# Mutating a helical minibinder against the monooxygenase HmoB

The starting design was a 74-residue minibinder that lay against its target, the heme-degrading monooxygenase HmoB from Planococcaceae, mainly through its third helix. The interfaces described here were predicted, and every change in binding reflects a computer model's assessment of them, with nothing measured.

Target sequence: MNLFMTTGTYEFMKKMREKHPQETMVLMQGENTTLLLHETEGKTIFQTPRRYEVVDGTGTFKEKGFFVMNHIPVTDEGRPIFEHRFKNRAGAVENEPGYVAFRVLRPVDSDTYVVLTEWESPAFYEKWKESQAFSKAHETQADAPAEKRQHIFSGSSYITMYKAKPEEK

Starting binder sequence: DREILRLMKELLEAAGKADFERGNRVAHEIIDELERRPGEYPDVLYAAEAFVNIGPFFLKEIYRDLRELVRELQ

Modelled complex:
């Protein structure tokens, strides 16, 4: 499964989605950016796509939700470690209230992974983050062996957030 | 050092409360300090980097790692 992203004006991105009603495309609006997301087994239709391989994921995208993208630069040596860690993660975001979708996106032409989540609203995303609070009573639970600390990140991560824009009638 | 230990204790507290706003500020302060002191505290640097990059997805594991590091620094 491949995932492609492109940015442009709202009207241009909206028209591009309308031309391809058979494709899985999500139009979304961020702070200063309109983004069109395309998930497919096939080729991109974008002229200048950001290209990803979907290496892990659950859920089906909704064209109405709230998207959070964690952009995480990873060293070449760190790629297998990063992917293995997400594949074996203990906490399942897919069980949280308001969860819609999750993807781990391997970059094709860069060093920056995207970990993508979709929520029914921004409030559910904030509740998920808060629900992870750890009390001292939980300190004594059985510990797995500590993972060896490794330098797997090649830079600082950043987060982008988008509200999906369904087709208007 | 005392400053690194103070920052790590603050990061550990933020992690335990899932306070990502404060935790990210503190973790970036740790990273910035250690960039001025290359090689001195590699495990502390890696833990702070993990918090800012993957913290929401691995908070329990990161909390345990931070707790261990604070104990080692004391």

In the middle of the binder's third helix, F57 sat among target residues N70, F86, F102, V115 and W128, while I54 and F58 leaned on the target helix bearing R85 and F86. Binder N53 hydrogen-bonded to the backbone of target S157. On one flank, binder D43, Y46, D65 and L69 gathered around R149 in a target loop. On the other, binder G16, A18, F20, L59 and Y63 met the target stretch from K129 to F134.

## Design 1: D43E and K60P

Together, D43E and K60P, both in the third helix, were predicted to improve binding. Glutamate at 43 kept the aspartate's packing and salt bridge with target R149, with one more methylene of reach. K60 had only grazed target F134, and the proline made no consistent contact. Binder E49 lost its hydrogen bond to target H151. These contacts offered no clear reason for the gain, and the pair did not reveal which mutation mattered. Both were carried forward in what became the current lead.

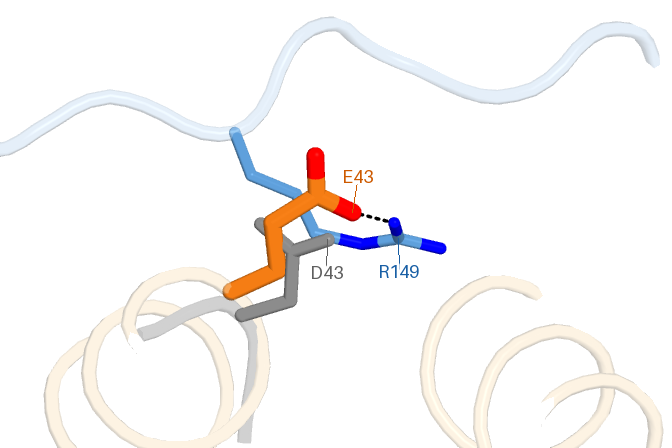
D43E beside target R149, with the old side chain in gray, the new one in orange and target residues in blue. Here and below, any dashes link polar atoms that lie close in one sampled model; the discussion ignores those that don't recur across predictions.

## Design 2: N53L and P60Y

With N53L and P60Y, predicted binding was greatly reduced. N53 had hydrogen-bonded to the backbone of target G155 and S157. Leucine kept the packing on target I72, F153 and S157 but could form neither bond, and neighboring binder V52 lost its backbone bond to S157. Y60 gained packing on target F134 and Q141 and a bond to the Q141 backbone. Leaving backbone groups without partners was a plausible cost, though the tyrosine could also have contributed.

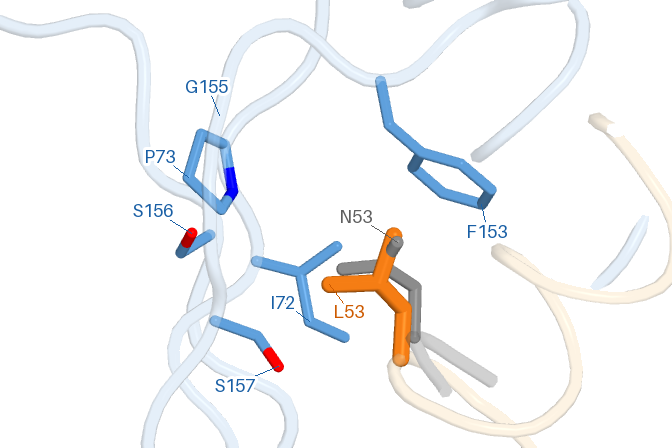
N53L among target I72, P73, F153, G155, S156 and S157.

## Design 3: F20M

F20M, in the second helix, made the binder less likely to bind, by the model. The phenylalanine had rested on target K129, whereas methionine found no lasting partner. Binder P56 and L59 also came away from target W128 and Q132, although P60 and R64 picked up contacts. A flat, rigid ring probably supported the lysine's aliphatic stem better than a flexible chain could.

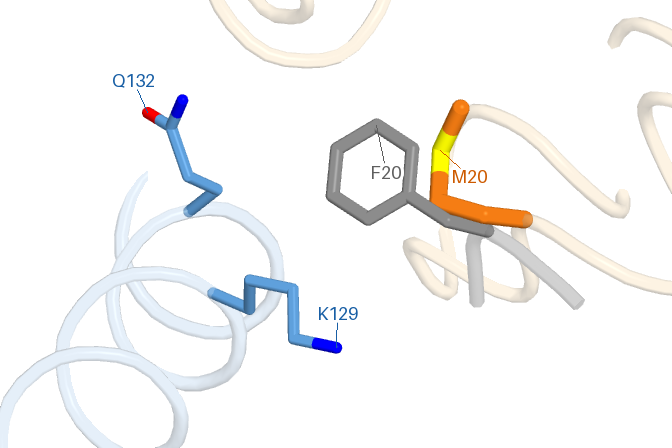
F20M near target K129 and Q132.

## Design 4: E49R and L59D

The combination of E49R and L59D was far inferior by the score, and no reliable pose emerged. E49 had only brushed target H151 and F153, while L59 had packed on target Q132. Aspartate would put a charge where a hydrophobic side chain had served, and arginine would add positive charge near a basic target loop. Either could have been responsible.

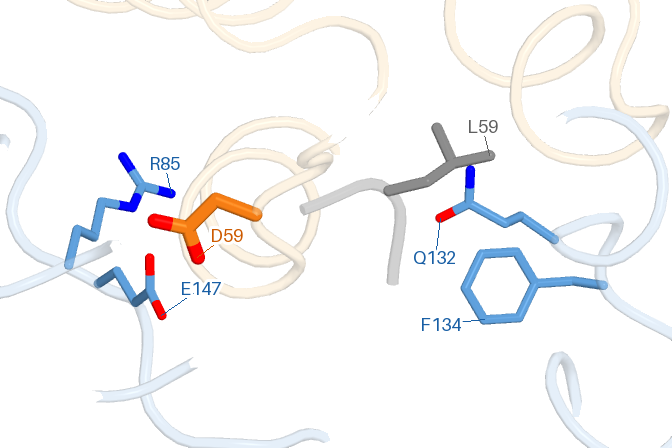
L59D, with the variant laid onto the earlier design's pose, near target R85, Q132, F134 and E147.

## Design 5: G16R

Predicted binding was improved by G16R, at the end of the first helix. Arginine retained the glycine's backbone-to-backbone hydrogen bond with target F134 and added no contact of its own. Elsewhere, binder E61 gained a salt bridge with target R85 and packed against the like-charged target D143, while P56 lost its backbone bond to target Q132. The benefit may have been indirect, since replacing glycine restricts the backbone and could steady an existing bond. This became the current lead, carrying G16R, D43E and K60P.

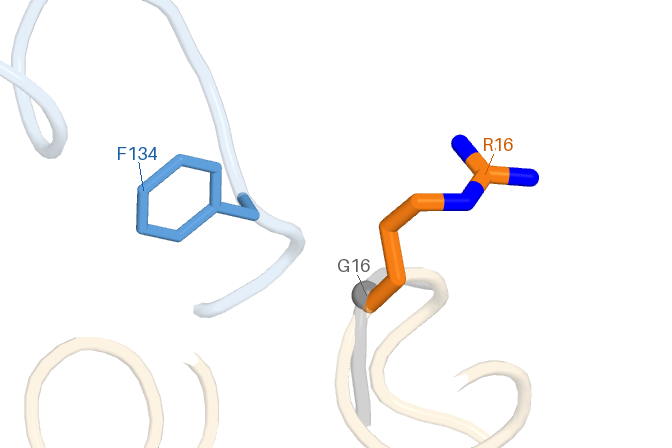
G16R beside target F134.

## Design 6: L69F

L69F, late in the third helix, was predicted to impair binding severely. Leucine had packed on target R149, and phenylalanine failed to hold that contact. Farther off, binder N53 lost its bond to the target G155 backbone while gaining one to S157, and F57 traded target N70 for T117. The site seemed to depend on how leucine fitted against the arginine, which hydrophobicity alone did not reproduce.

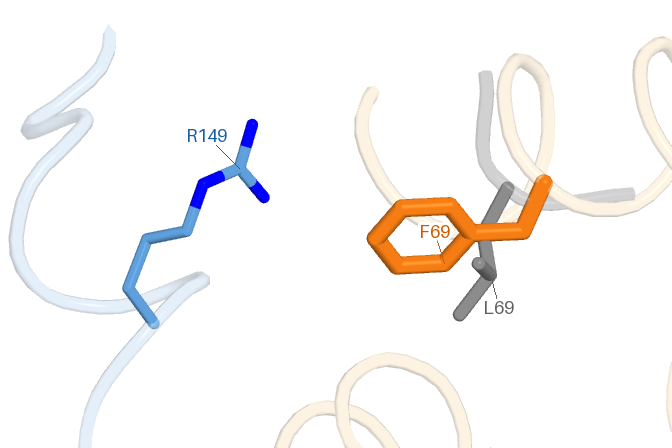
L69F near target R149.

## Design 7: Y46D and F58M

A binder bearing Y46D and F58M was much less likely to bind, by the model. D46 retained the tyrosine's contacts with target R149, Q150 and H151, and added salt bridges to R85 and R149 and a bond to the I152 backbone. M58 touched target R85, F86 and R89, as the phenylalanine had. But the pose shifted, breaking the bridge from binder E43 to R149 and the bonds from V52 and N53 to target S157 and G155, respectively. The new charge pairs apparently could not compensate for removing two rings and reseating the helix.

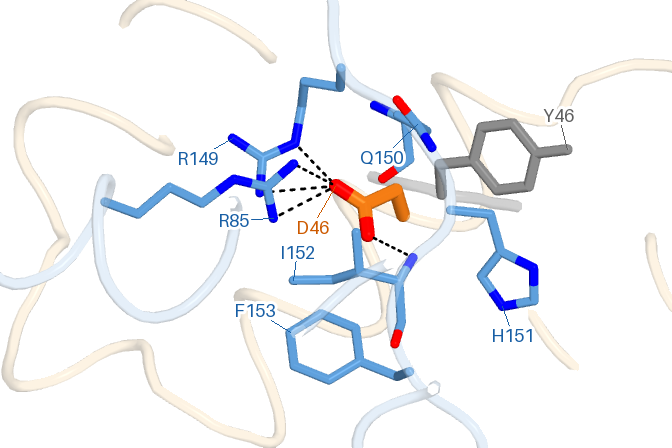
Y46D with target R85, R149, Q150, H151, I152 and F153.

## Design 8: E43R and Y46F

Pairing E43R with Y46F sharply reduced predicted binding and left the binder's placement uncertain. E43 had formed a salt bridge with target R149, so arginine there would turn attraction into repulsion. Phenylalanine preserved the ring that Y46 had laid on target R149, Q150 and H151, but removed its hydroxyl. Charge reversal was the likelier cause, although the two were not separated.

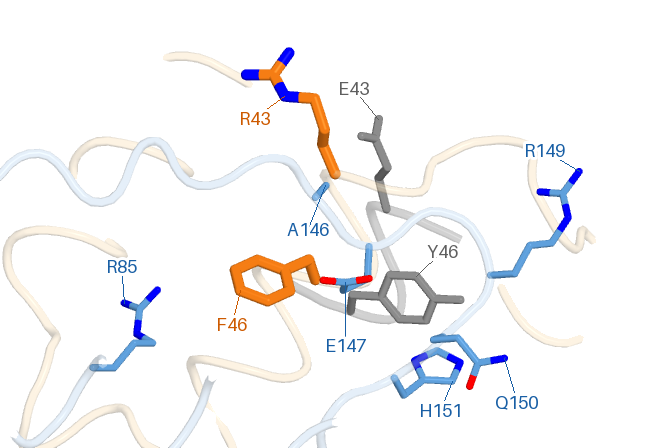
Y46F and E43R near target R85, A146, E147, R149, Q150 and H151.

## Design 9: E43D

Restoring the original aspartate with E43D gave a design far inferior by the score. Both acids packed on target R149 and formed a salt bridge with it. The differences lay elsewhere: binder P60 left target F134 and E61 left target D143, while E49 regained its bond to target H151. This isolated a preference for glutamate in the current lead. Its extra length perhaps let the bridge form with the helix better seated.

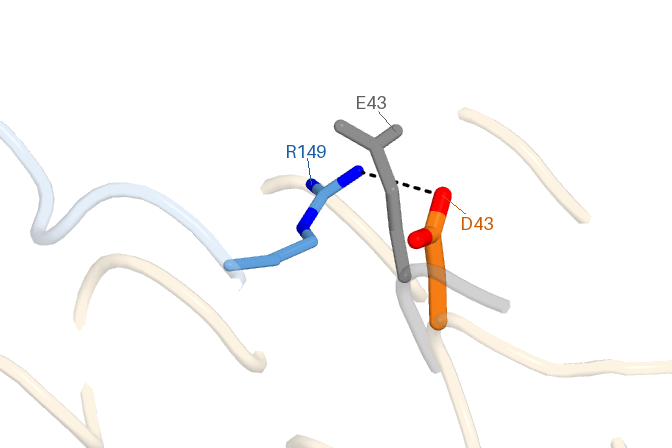
E43D beside target R149.

## Design 10: Y46D

On its own, Y46D was predicted to impair binding greatly. Tyrosine had spanned target R149, Q150 and H151, whereas aspartate reached only H151, packing on it and forming a hydrogen bond. Binder F57 also lost target N70, and P60 lost target F134 and H138. The substitution was thus costly even without F58M, suggesting that this loop needed a broad surface that a small acid could not supply.

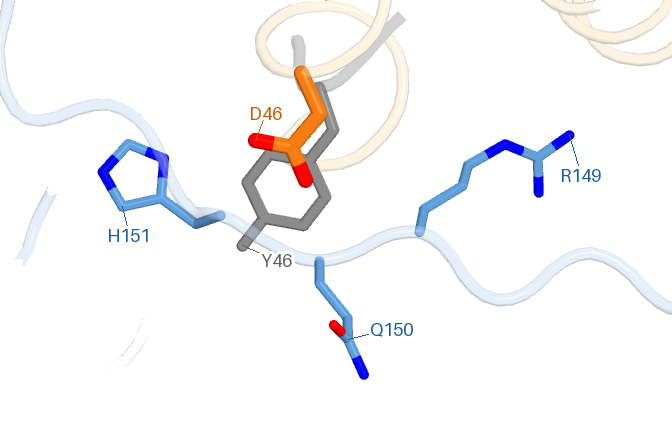
Y46D against target R149, Q150 and H151.

## Design 11: N53L and D65M

N53L with D65M left the binder far less likely to bind, by the model, and without a dependable pose. N53 had bonded to the backbone of target G155 and S157, and D65 had packed on target K148 and R149, forming a salt bridge with the latter. Both polar anchors gave way to hydrophobic side chains incapable of those interactions. Leucine at 53 had now featured in two large losses, though always with a second mutation.

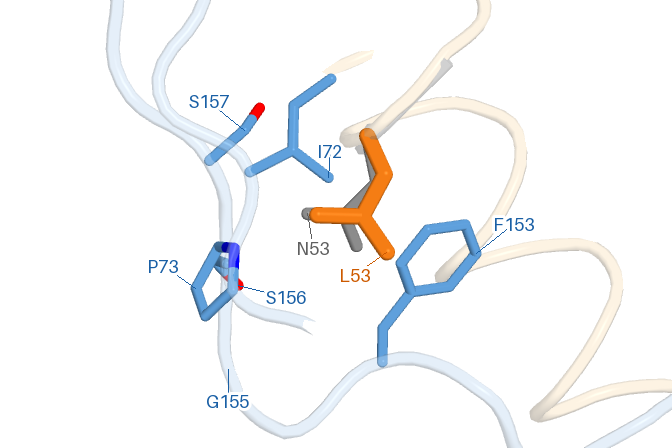
N53L, with the variant laid onto the earlier design's pose, among target I72, P73, F153, G155, S156 and S157.

## Design 12: L69Y and E72Y

Predicted binding was heavily reduced when L69Y and E72Y were introduced together. Y69 only skimmed target R149, where leucine had packed, and Y72 gave up the glutamate's salt bridge to that arginine without finding another partner. Binder A18 also lost target Q132, and N53 lost its bond to target G155. Tyrosine can stack on arginine, but neither ring appeared well placed to do so.

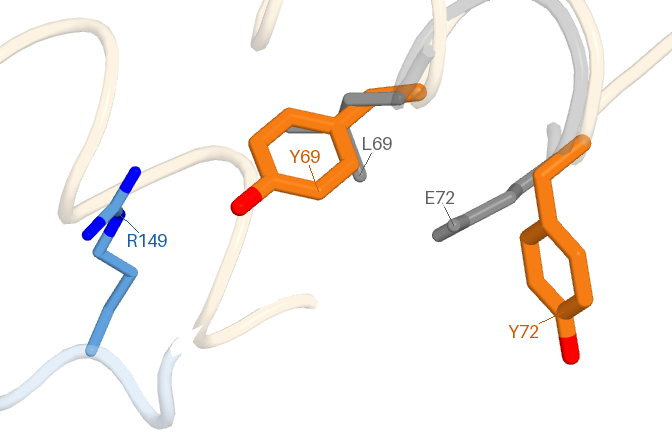
L69Y and E72Y near target R149.

## Design 13: R16K

R16K left predicted binding essentially unchanged. Lysine kept the same backbone hydrogen bond to target F134, and the only addition was packing between binder N53 and target S157. This fitted a position that worked through its main chain, with no special need for a guanidinium group. The current lead kept its arginine.

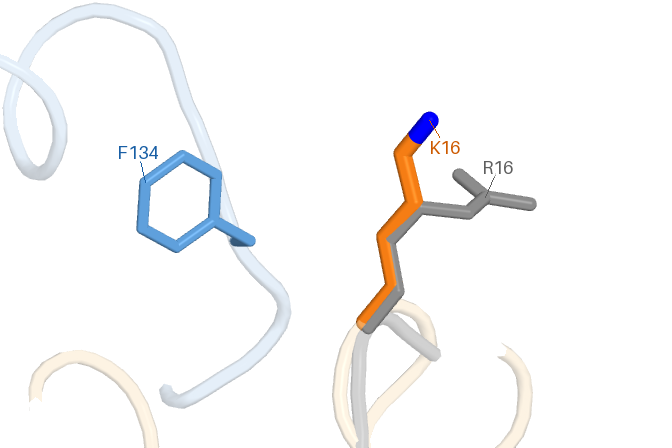
R16K beside target F134.

## Design 14: K17L and Y63W

The design containing K17L and Y63W proved much inferior by the score, and could not be placed on the target with confidence. K17 had made only glancing contact with target A133, while Y63 had packed on target F134. The larger indole may have crowded F134, or leucine may have disturbed the adjacent backbone bond from binder R16. Without a pose, both explanations remained conjecture.

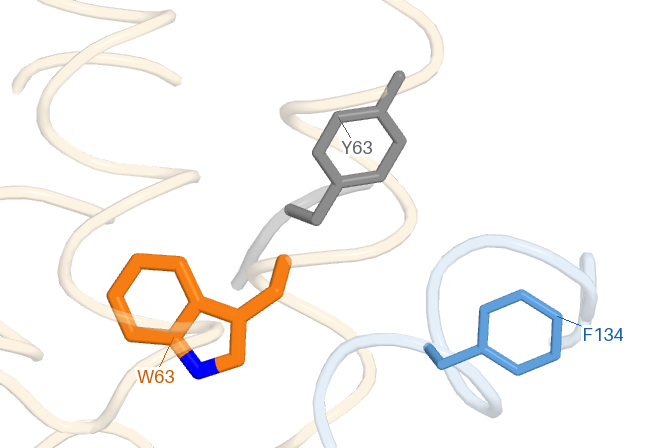
Y63W near target F134.

## Design 15: L69A

Trimming the side chain with L69A was predicted to impair binding markedly. Alanine lost the leucine's packing on target R149. Binder N53 also lost its bond to target G155, and E61 its salt bridge to target R85. Since a smaller residue and two aromatic ones had all lost or loosened the R149 contact, leucine's intermediate size and branched shape seemed to be what suited this site.

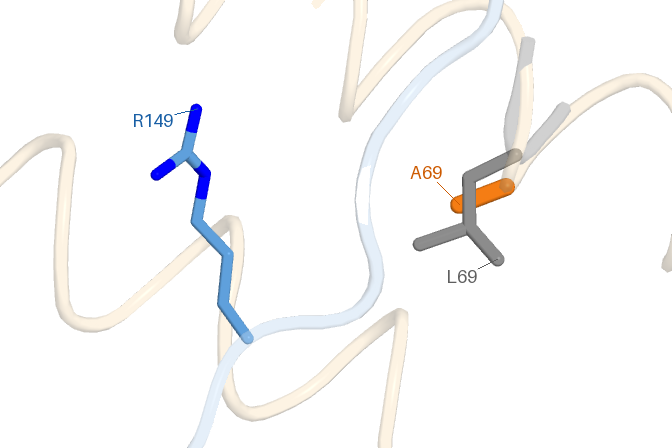
L69A near target R149.

## Design 16: F57V and E68D

F57V and E68D together made the binder much less likely to bind, by the model, with no trustworthy pose. F57 had filled the pocket lined by target N70, F86, F102, V115 and W128, and valine would leave much of it empty. E68 had formed a salt bridge with target R149, which the shorter aspartate might struggle to reach. The missing ring was the more obvious suspect, but it was not tested alone.

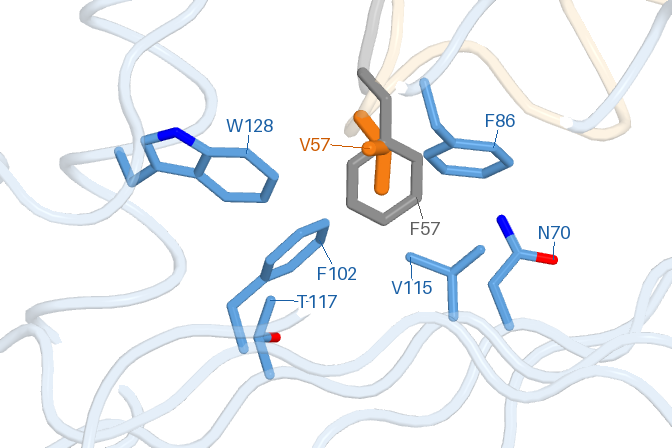
F57V with target N70, F86, F102, V115, T117 and W128.

## Design 17: A50R

For A50R, predicted binding was greatly reduced. The alanine, in the third helix, had sat just within reach of target F153. Arginine brought a positive charge close to target R85, while binder E61 lost its salt bridge to that residue and Y46 came off target H151. Repulsion and added bulk probably both counted, showing how a lightly contacting position can still be restrictive.

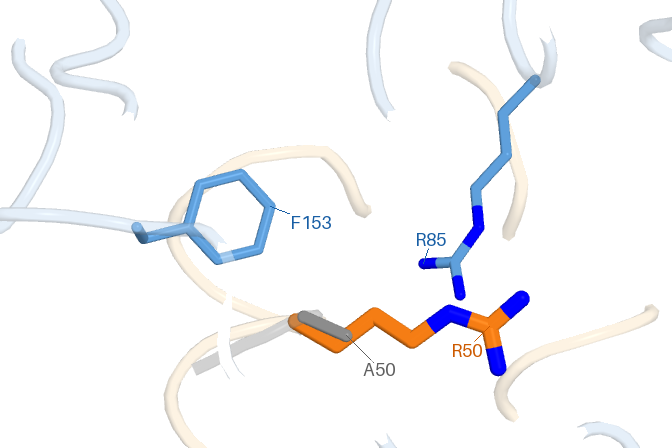
A50R near target R85 and F153.

## Design 18: R67S and E68K

Combining R67S with E68K yielded a design inferior by the score. Serine lost the salt bridge that R67 had made with target E139, and lysine replaced the bridge from E68 to target R149 with a close approach of like charges. Binder P60 also left target F134. Both mutations removed charge complementarity, which probably explained the decline, though their shares were unresolved.

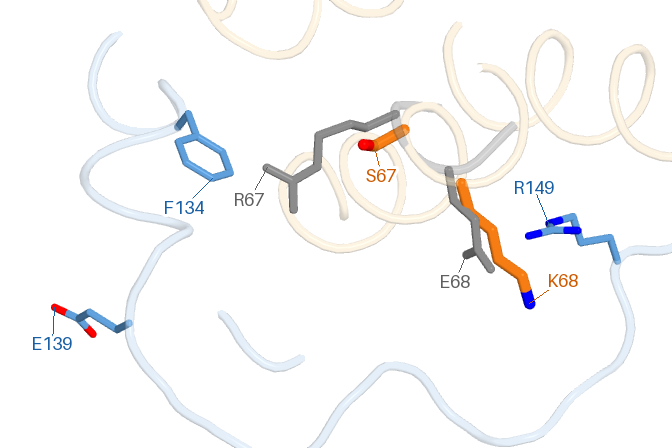
E68K and R67S with target F134, E139 and R149.

## What the predictions favor against HmoB

The best overall was design 5, carrying G16R, D43E and K60P. It was far superior to the start by the score, and its interface was predicted with confidence.

Final binder sequence: DREILRLMKELLEAARKADFERGNRVAHEIIDELERRPGEYPEVLYAAEAFVNIGPFFLPEIYRDLRELVRELQ

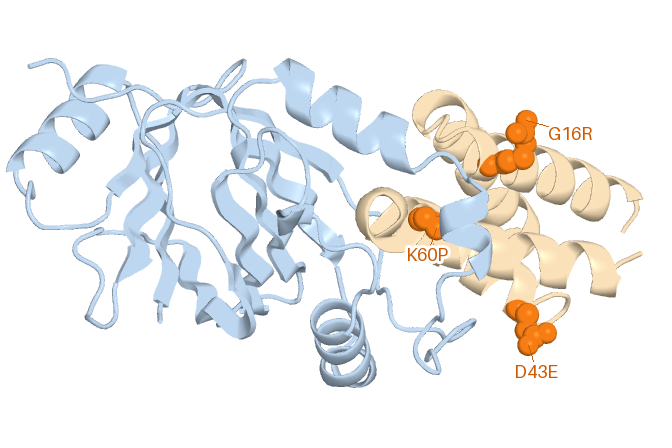
The whole final complex, with the target in pale blue, the binder in pale orange and the side chains that differ from the start as orange spheres.

The predictions favor a hydrophobic center, with binder F57 in the target's aromatic pocket and I54 and F58 against target R85 and F86. Beside it, they favor asparagine at 53 to bond with the target backbone at G155 and S157. These preferences rest on contacts and paired mutations, as do those for L59 on target Q132, Y63 on target F134 and R67 opposite target E139.

Around target R149, the predictions favor acids at binder positions 43, 65, 68 and 72, together with tyrosine at 46 and leucine at 69. Single mutations specifically supported glutamate over aspartate at 43, as well as Y46 and L69. On the other flank, they favored phenylalanine at 20 against target K129, and arginine or lysine over glycine at 16. Proline at 60 was compatible with the best design, but its own benefit was not established.

By the model, the changes to avoid are positive charge facing target R85 or R149, hydrophobic replacements for the polar anchors, loss of the packing rings, and a leucine at 69 swapped for something smaller or aromatic.